# Tuning a minibinder against exosome protein Rrp42

The target is Rrp42, a subunit of the RNA-processing exosome complex. The binding site combines a strand running through Leu222 to Lys227, a helix carrying Arg102, Arg106 and Glu110, and another helix spanning Ile235 to Met246.

Target sequence: MDYDTKKHIIECLDKGVRYDGRKKDQLRDIEIKTGVIETAEGSAYVRCGNTEVLAGVKMAVEKPFPDTPEEGILMVGAELYPLSSAKYESGPPDNKAIEVARVIDRGIRESKSIDNKRLCIAAGEKVWTINVDIAPLNDDGNLIDVGSMAAVAAILNAKFPKYEDGKVDYKVKTDESIPFDKIPVAITVLKLGNHYVIDPSDLEQDAADARLTVTSLEDGKLCAMQKGGDNPLSIEDIDKMITLAMIKADEIRKLIKNS

Starting binder: RDLLAMGMVKADEVDIASDDGELPVYFDDEDDDDEEITVYLKVDDDGSVSVYTDSDDDSESLEEAVEELQEVADEYNEENADN

Predicted structure:
Amino acid sequence: MDYDTKKHIIECLDKGVRYDGRKKDQLRDIEIKTGVIETAEGSAYVRCGNTEVLAGVKMAVEKPFPDTPEEGILMVGAELYPLSSAKYESGPPDNKAIEVARVIDRGIRESKSIDNKRLCIAAGEKVWTINVDIAPLNDDGNLIDVGSMAAVAAILNAKFPKYEDGKVDYKVKTDESIPFDKIPVAITVLKLGNHYVIDPSDLEQDAADARLTVTSLEDGKLCAMQKGGDNPLSIEDIDKMITLAMIKADEIRKLIKNS
Amino acid sequence: RDLLAMGMVKADEVDIASDDGELPVYFDDEDDDDEEITVYLKVDDDGSVSVYTDSDDDSESLEEAVEELQEVADEYNEENADN
Repeated sequence: MDYDTKKHIIECLDKGVRYDGRKKDQLRDIEIKTGVIETAEGSAYVRCGNTEVLAGVKMAVEKPFPDTPEEGILMVGAELYPLSSAKYESGPPDNKAIEVARVIDRGIRESKSIDNKRLCIAAGEKVWTINVDIAPLNDDGNLIDVGSMAAVAAILNAKFPKYEDGKVDYKVKTDESIPFDKIPVAITVLKLGNHYVIDPSDLEQDAADARLTVTSLEDGKLCAMQKGGDNPLSIEDIDKMITLAMIKADEIRKLIKNS
Repeated sequence: RDLLAMGMVKADEVDIASDDGELPVYFDDEDDDDEEITVYLKVDDDGSVSVYTDSDDDSESLEEAVEELQEVADEYNEENADN
């Protein structure tokens, strides 16, 4: 029963340790690799403990949305289009992957880190689209944060393909990067009893009373939050969870920059 | 520099990414995993925090999310009434 497991997790936290021996504010080992998909304009692989995510960025020239005729378009999805053309299997994406992509999209979009006006080629006619595909390879907890790292690293890695005479030449990558001038970082904090933990394991996610995912920028600006779980959070909970998230976001941002 | 004060008291000093001081808070809809509830926290000019939604949906999940955030906003505003 999950109740007995939850009680044991909290008892360990009362003693100052997590089930896997980490401190409450301790990240698992993180590995970031970029440029891992030759056919994508940008790509990243991220491993955090045993959680592994692959992200690919594909760019295209499309007609802008009517209400934003001078802005490029960001799309974040759970599809594997840039990751594999040899596996065209029909069917909807996994519901968890869809949820993860949605949270990641909101964090990047609300951060205003992409200068969408610089993605405009001809107002009302042609803009760049940035299509980010998130592919979880293994989920051992904290898929939202690991997927967010992968998406951001992939966007930072991306180079525009050659665009000439109204056509995109995908065989030629230019030296021009996406205008992505801030690094949004999502940090998920769980409340477990009276404790707050980051980089949650799968067991901790199942046991949590509440979850808060906090997306922030270098200058301390908050972009978005997402609350999960049945139990309400008090102002004291939220204050502590945001504070912890912002401190750890700086650590993650450095890892992304150094990748 | 008090990290807790940065997290809560500095909502109007830390700057929220939107120009008008609005911070979206997304809630999971337990009855429908395909839907998500958005409620906004706004830092007003006097440093107080208000709660609003731009949905006219009257679902129980939206009401619960608004109530949860309103309790947090009320508690914040009471603790910081002298600011």

The binder has 83 residues, so any higher residue number belongs to the target. Each mutant is built on and compared with the working design, meaning the best one so far. All structures and binding changes here are computed, and none has been checked by measurement.

## 1. Leu23Phe

Carrying Leu23Phe, the complex is predicted to be less stable than the working design. Leu23, in the binder's first strand, lies along target residues Leu222 to Met225. With Phe there, the binder cannot be placed reliably, perhaps because the larger, rigid ring crowds the strand pairing. Leu stays.

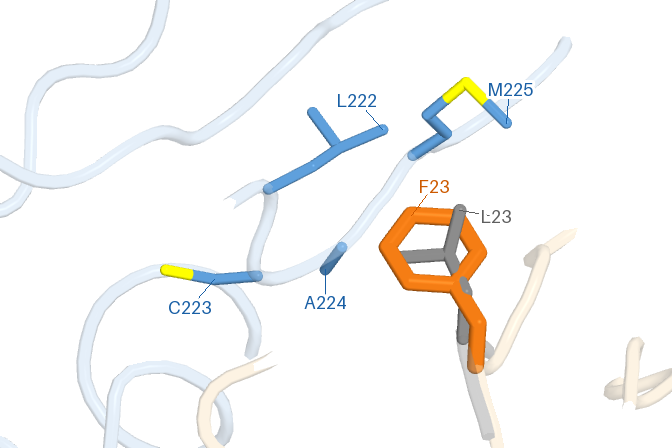
Leu23Phe beside target Leu222 to Met225, with the old side chain gray, the new one orange and target residues blue. Only one of the repeated predictions is pictured each time, with dashes for its possible hydrogen bonds; only those that persist from model to model count as bonds in the text.

## 2. Glu36Thr

In the presence of Glu36Thr, predicted binding appears essentially unaffected. Glu36, in the second strand, forms salt bridges with Arg102 and Arg106 and a hydrogen bond to Gln226. Thr gives these up but rests against Arg106 and hydrogen bonds to it, which suggests a neutral polar group can suffice. The working design keeps Glu.

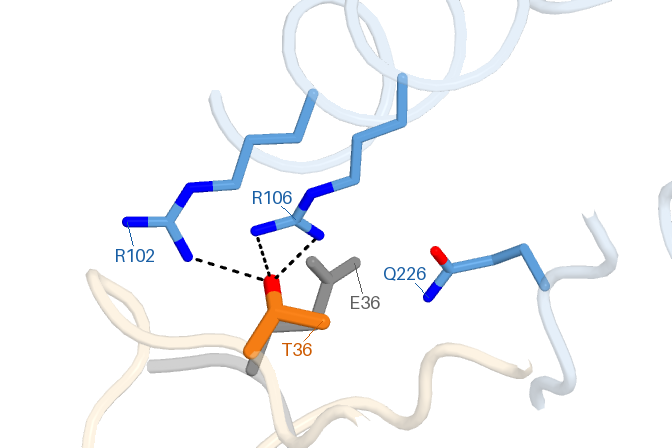
Glu36Thr with target Arg102, Arg106 and Gln226.

## 3. Asp15Glu/Ala17Asp/Phe27Tyr/Glu68Trp

Looking at these four substitutions, the computed binding verdict is strongly unfavorable. In the working design, Asp15 lies against Lys221, Ala17 pairs its backbone with Leu222 and touches Cys223, and Phe27 leans on Lys227. Glu68, in the second helix, forms a salt bridge with that same lysine.

The mutant has no dependable placement. Crowding a charge into position 17 or losing the acid at 68 could each be responsible. All four are dropped.

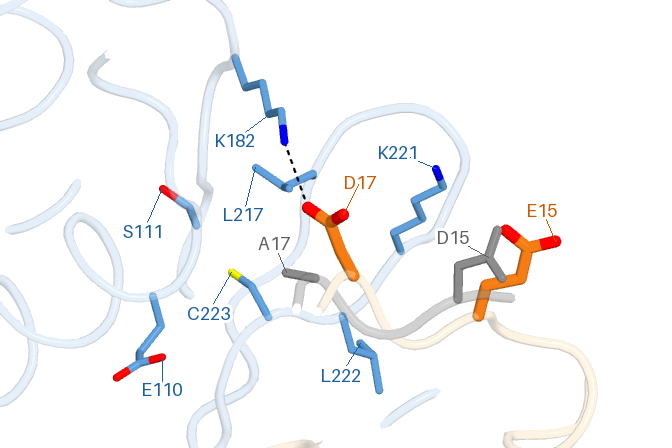
Ala17Asp and Asp15Glu near target Glu110, Lys221, Leu222 and Cys223.

## 4. Val9Gly/Asp28Pro

With Val9Gly/Asp28Pro, the modelled complex appears more stable. Asp28, in the first strand, has a salt bridge with Arg211 and a hydrogen bond to Gln226, but also sits near the like-charged Glu99. Pro only grazes Lys227, while Gly9 brushes Thr243 where Val had no steady contact.

Binder Asp33 gains a hydrogen bond to Asn95, and Glu35 a backbone hydrogen bond to Arg102. Relieved repulsion and a better-seated loop may contribute, though the substitutions cannot be separated. Both enter the working design.

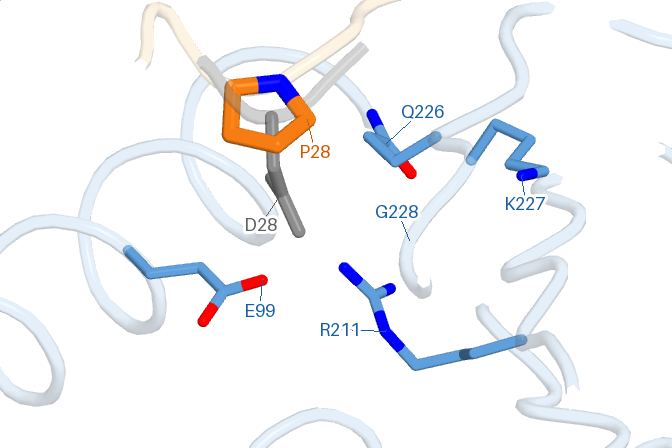
Asp28Pro with target Glu99, Arg211, Gln226 and Lys227.

## 5. Tyr26Phe/Tyr52Phe/Glu75Gln

In the presence of this trio, predicted binding is enhanced. Phe26 loses the tyrosine's hydrogen bond to Glu110 but still contacts Arg106, Glu110 and Gln226, and keeps its backbone pairing with Met225 and Lys227. The hydroxyl therefore seems dispensable.

Position 52 has no steady target contact either way. Gln75, in the second helix, stays against Ile235 without Glu's hydrogen bond to that residue's backbone. Removing a charge beside a hydrophobic residue might help, but no new contact explains the gain. All three carry forward.

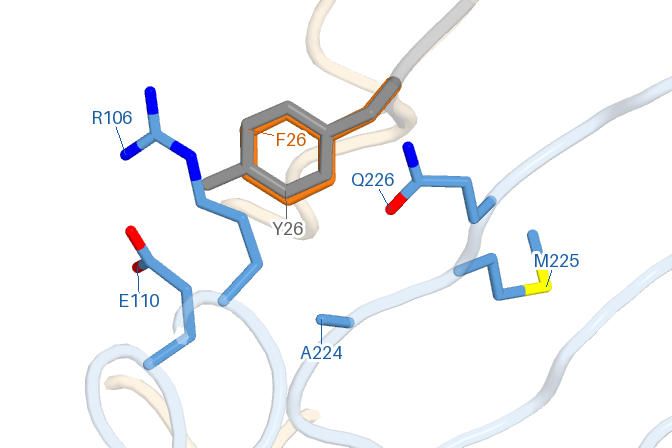
Tyr26Phe with target Arg106, Glu110, Met225 and Gln226.

## 6. Ser18Leu

For Ser18Leu, the predicted binding verdict is unfavorable. Neither side chain at this loop position steadily contacts the target, yet binder Asp15 loses its backbone hydrogen bond with Leu222. The effect is probably indirect, through the shape of the loop. Ser is retained.

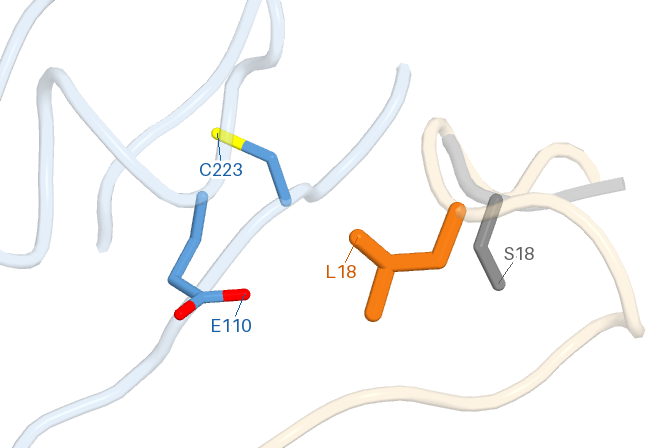
Ser18Leu with target Glu110 and Cys223.

## 7. Met6Trp/Tyr76Phe

Carrying Met6Trp/Tyr76Phe, the modelled complex appears about as stable as the working design. Met6, in the first helix, skims Asp239 and Thr243, and the bulkier Trp skims only Thr243. Phe76 settles more fully against Ile235 than Tyr does, without a net benefit for the pair. Neither is adopted.

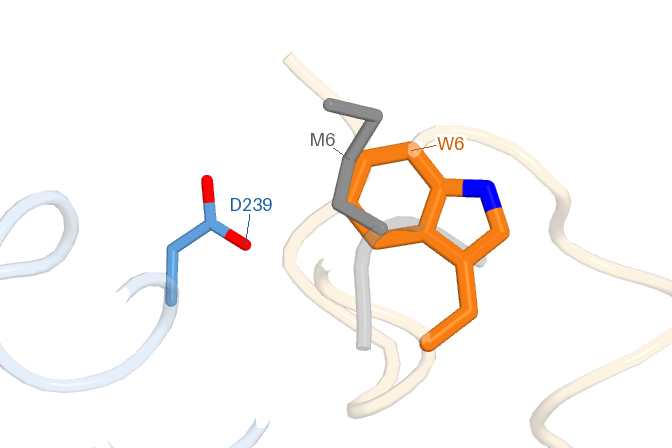
Met6Trp near target Asp239.

## 8. Ile16Tyr/Ala17Tyr/Leu23Phe

With these three aromatics present, predicted binding is greatly diminished. The original residues line the target strand: Ile16 grazes Leu222, Ala17 pairs with its backbone, and Leu23 covers Leu222 to Met225. The mutant yields no trustworthy binding arrangement. Leu23Phe is already unfavorable alone, and the added rings plausibly worsen the crowding. The set is discarded.

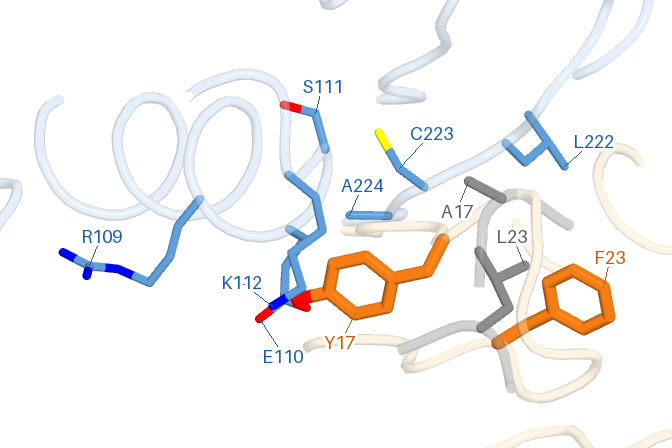
Ala17Tyr and Leu23Phe laid onto the earlier design's pose, near target Glu110, Ser111, Leu222 and Cys223.

## 9. Glu35Tyr/Leu41Met

Looking at Glu35Tyr/Leu41Met, the computed verdict on binding is unfavorable. Loop residue Glu35 makes a backbone hydrogen bond to Arg102, whereas Tyr hardly reaches it. In the second strand, Met41 loses Leu's light contact with Met225. Binder Phe26 picks up Ala224, apparently too little to compensate. Removing an acid near the arginines may also cost something. Neither substitution is kept.

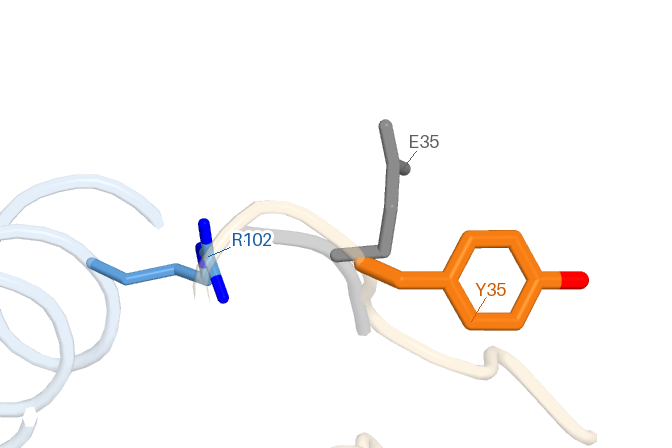
Glu35Tyr beside target Arg102.

## 10. Leu3Asn/Val14Pro/Asp15Asn/Asp33Glu

Carrying these four loop substitutions, the complex is predicted to be more stable. Asn3 loses Leu's faint contact with Asp239, and Pro14 brushes Lys221 where Val rested on Leu222. Asn15 keeps the backbone pairing with Leu222 but not with Gly220. Glu33 preserves the hydrogen bonds to Asn95 and Arg102, while binder Glu35 loses its own to Arg102.

The contacts thin out, so they do not explain the improvement, although proline may stiffen the loop. This becomes the working design.

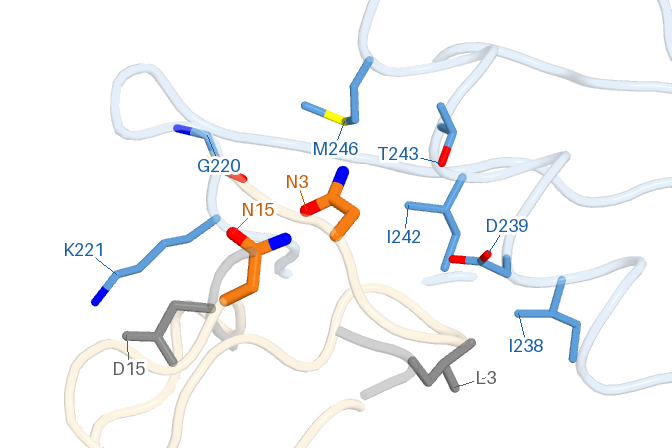
Asp15Asn and Leu3Asn with target Gly220, Lys221, Asp239 and Thr243.

## 11. Ile16Gln/Val72Met

In the presence of Ile16Gln/Val72Met, predicted binding falls sharply. Gln16 loses Ile's light contacts with Lys221 and Leu222. Met72, in the second helix, still meets Ile235 and Ile238 but no longer Ser234. The binder shifts, and its Asn15 and Ala17 both lose their backbone bonds with Leu222. The polar Gln may loosen the loop, or the longer Met may push the binder aside. Both are rejected.

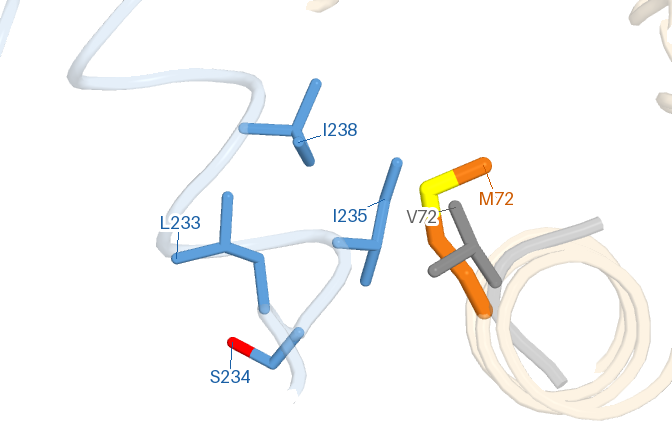
Val72Met with target Ser234, Ile235 and Ile238.

## 12. Gly7Tyr

For Gly7Tyr, the predicted binding verdict is favorable. Gly7, in the first helix, only just reaches Leu222 and Ile242. Tyr lies against Ile242, Thr243 and Met246 and hydrogen bonds to Thr243, apparently covering a hydrophobic patch that glycine leaves open.

Binder Ile16 also closes onto Leu222, and Leu4 gains a backbone hydrogen bond to Asp239. Leu23 loses contact with Cys223, and Glu68 its hydrogen bond to Leu233. Tyr7 joins the working design.

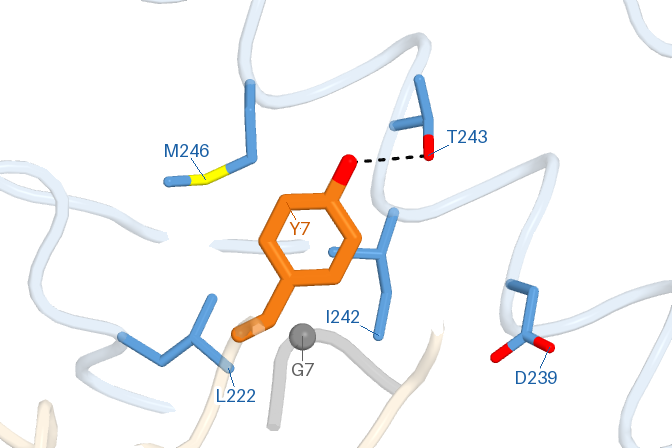
Gly7Tyr with target Leu222, Ile242, Thr243 and Met246.

## 13. Asp2Ser/Met6Lys/Met8Ile/Glu36Asp

With this combination, the modelled complex appears more stable. Asp2 sits at the fringe of Asp239 and Thr243, whereas Ser2 rests on Ile235, possibly easing repulsion between acids. Lys6 and Ile8 make no steady target contact, and the backbone bond to Asp239 passes from binder Leu4 to Asn3. The shorter Asp36 keeps the salt bridges with Arg102 and Arg106. No single substitution can be credited, and all four carry forward.

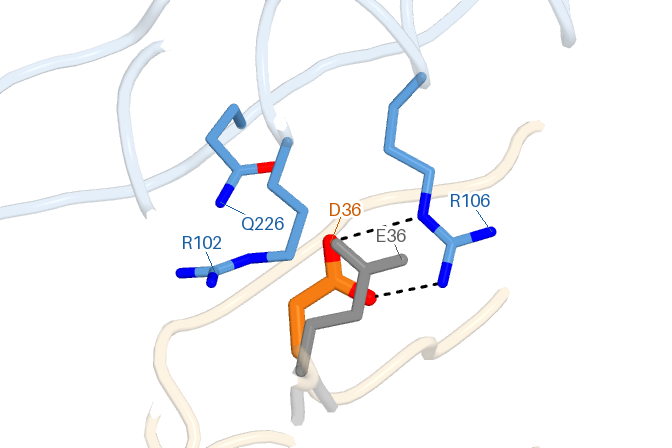
Glu36Asp with target Arg102, Arg106 and Gln226.

## 14. Pro14Arg/Phe26Trp/Phe27Tyr/Val72Met

In the presence of these substitutions, predicted binding is much diminished. Each new residue keeps its predecessor's partners: Arg14 grazes Lys221, Trp26 spans Arg106 to Gln226's side of the site, Tyr27 leans on Lys227, and Met72 meets Ile235 and Ile238.

Elsewhere, binder Ile16 leaves Leu222 and Ala17 leaves Ser111, while Asn3 gains a hydrogen bond to Thr243. These changes hardly explain so large a drop. Val72Met and Phe27Tyr each recur in strongly unfavorable mutants, but neither is tested alone. The working design stands.

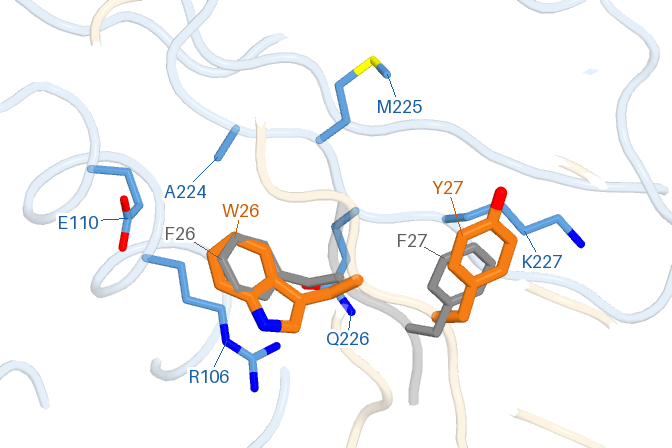
Phe26Trp and Phe27Tyr with target Arg106, Glu110, Gln226 and Lys227.

## 15. Asn3Ala/Leu4Lys/Pro24Ala/Leu41Tyr

Looking at this set, the computed binding verdict is strongly unfavorable. Ala3 loses the backbone bond to Asp239, and Lys4 trades Leu's hydrophobic contact with Ile235 for a glancing one with Asp239. Ala24 keeps the strand pairing but loses Pro's contact with Ala224. Tyr41, like Leu, only brushes Met225.

Binder Tyr7 moves toward Ile238, losing Met246 and its hydrogen bond to Thr243, which suggests the first helix has slipped. None of the four is kept.

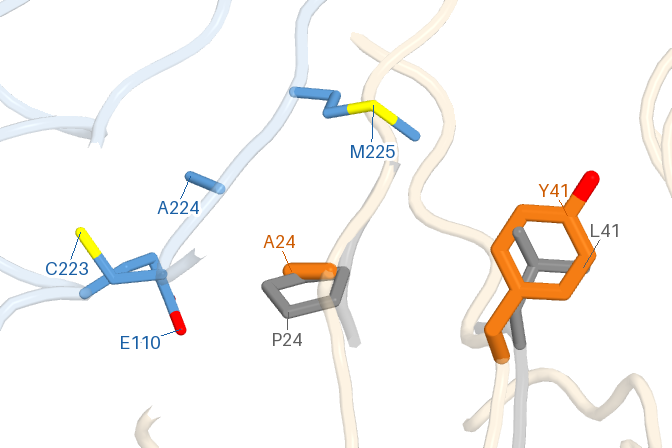
Pro24Ala and Leu41Tyr with target Glu110, Ala224 and Met225.

## What Rrp42 wants from a binder

The best design is mutant 13, which also inherits the substitutions of mutants 4, 5, 10 and 12. It is predicted to bind far better than the starting binder, with a confidently modelled interface.

Final binder: RSNLAKYIGKADEPNIASDDGELPVFFPDEDDEDEDITVYLKVDDDGSVSVFTDSDDDSESLEEAVEELQEVADQYNEENADN

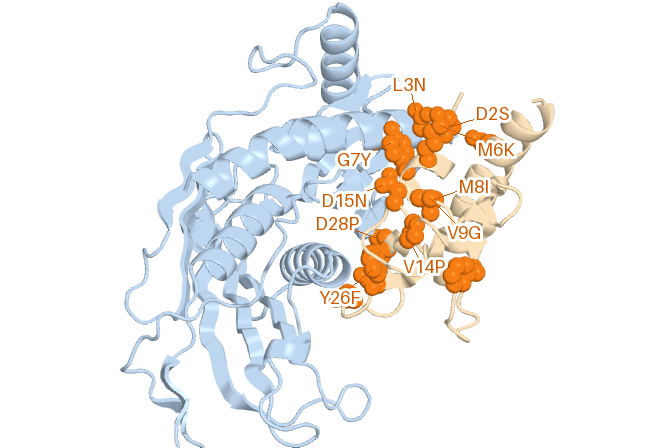
The final complex, with the target pale blue, the binder pale orange and side chains that differ from the start as orange spheres.

The predictions favor backbone pairing along the target strand, with binder Asn15 and Ala17 bonding to Leu222, Pro24 to Met225, and Phe26 to Met225 and Lys227. Compact side chains at 17 and 24, aliphatic ones at 16 and 23, and Phe at 26 and 27 accompany that pairing.

On the target's Ile235 to Met246 helix, they favor hydrophobic cover from Leu4, Val72 and Tyr7, the only gain traced to a single substitution. The polar contacts come from Glu68 at Lys227, Glu33 at Asn95, and Asp36 at Arg102 and Arg106, although Thr also serves at 36.

The clearest things to avoid are Phe at 23 and Leu at 18. With less certainty, since they appear only in combinations, the predictions also discourage bulk or charge at 17, Met at 72, Tyr at 27 and Lys at 4.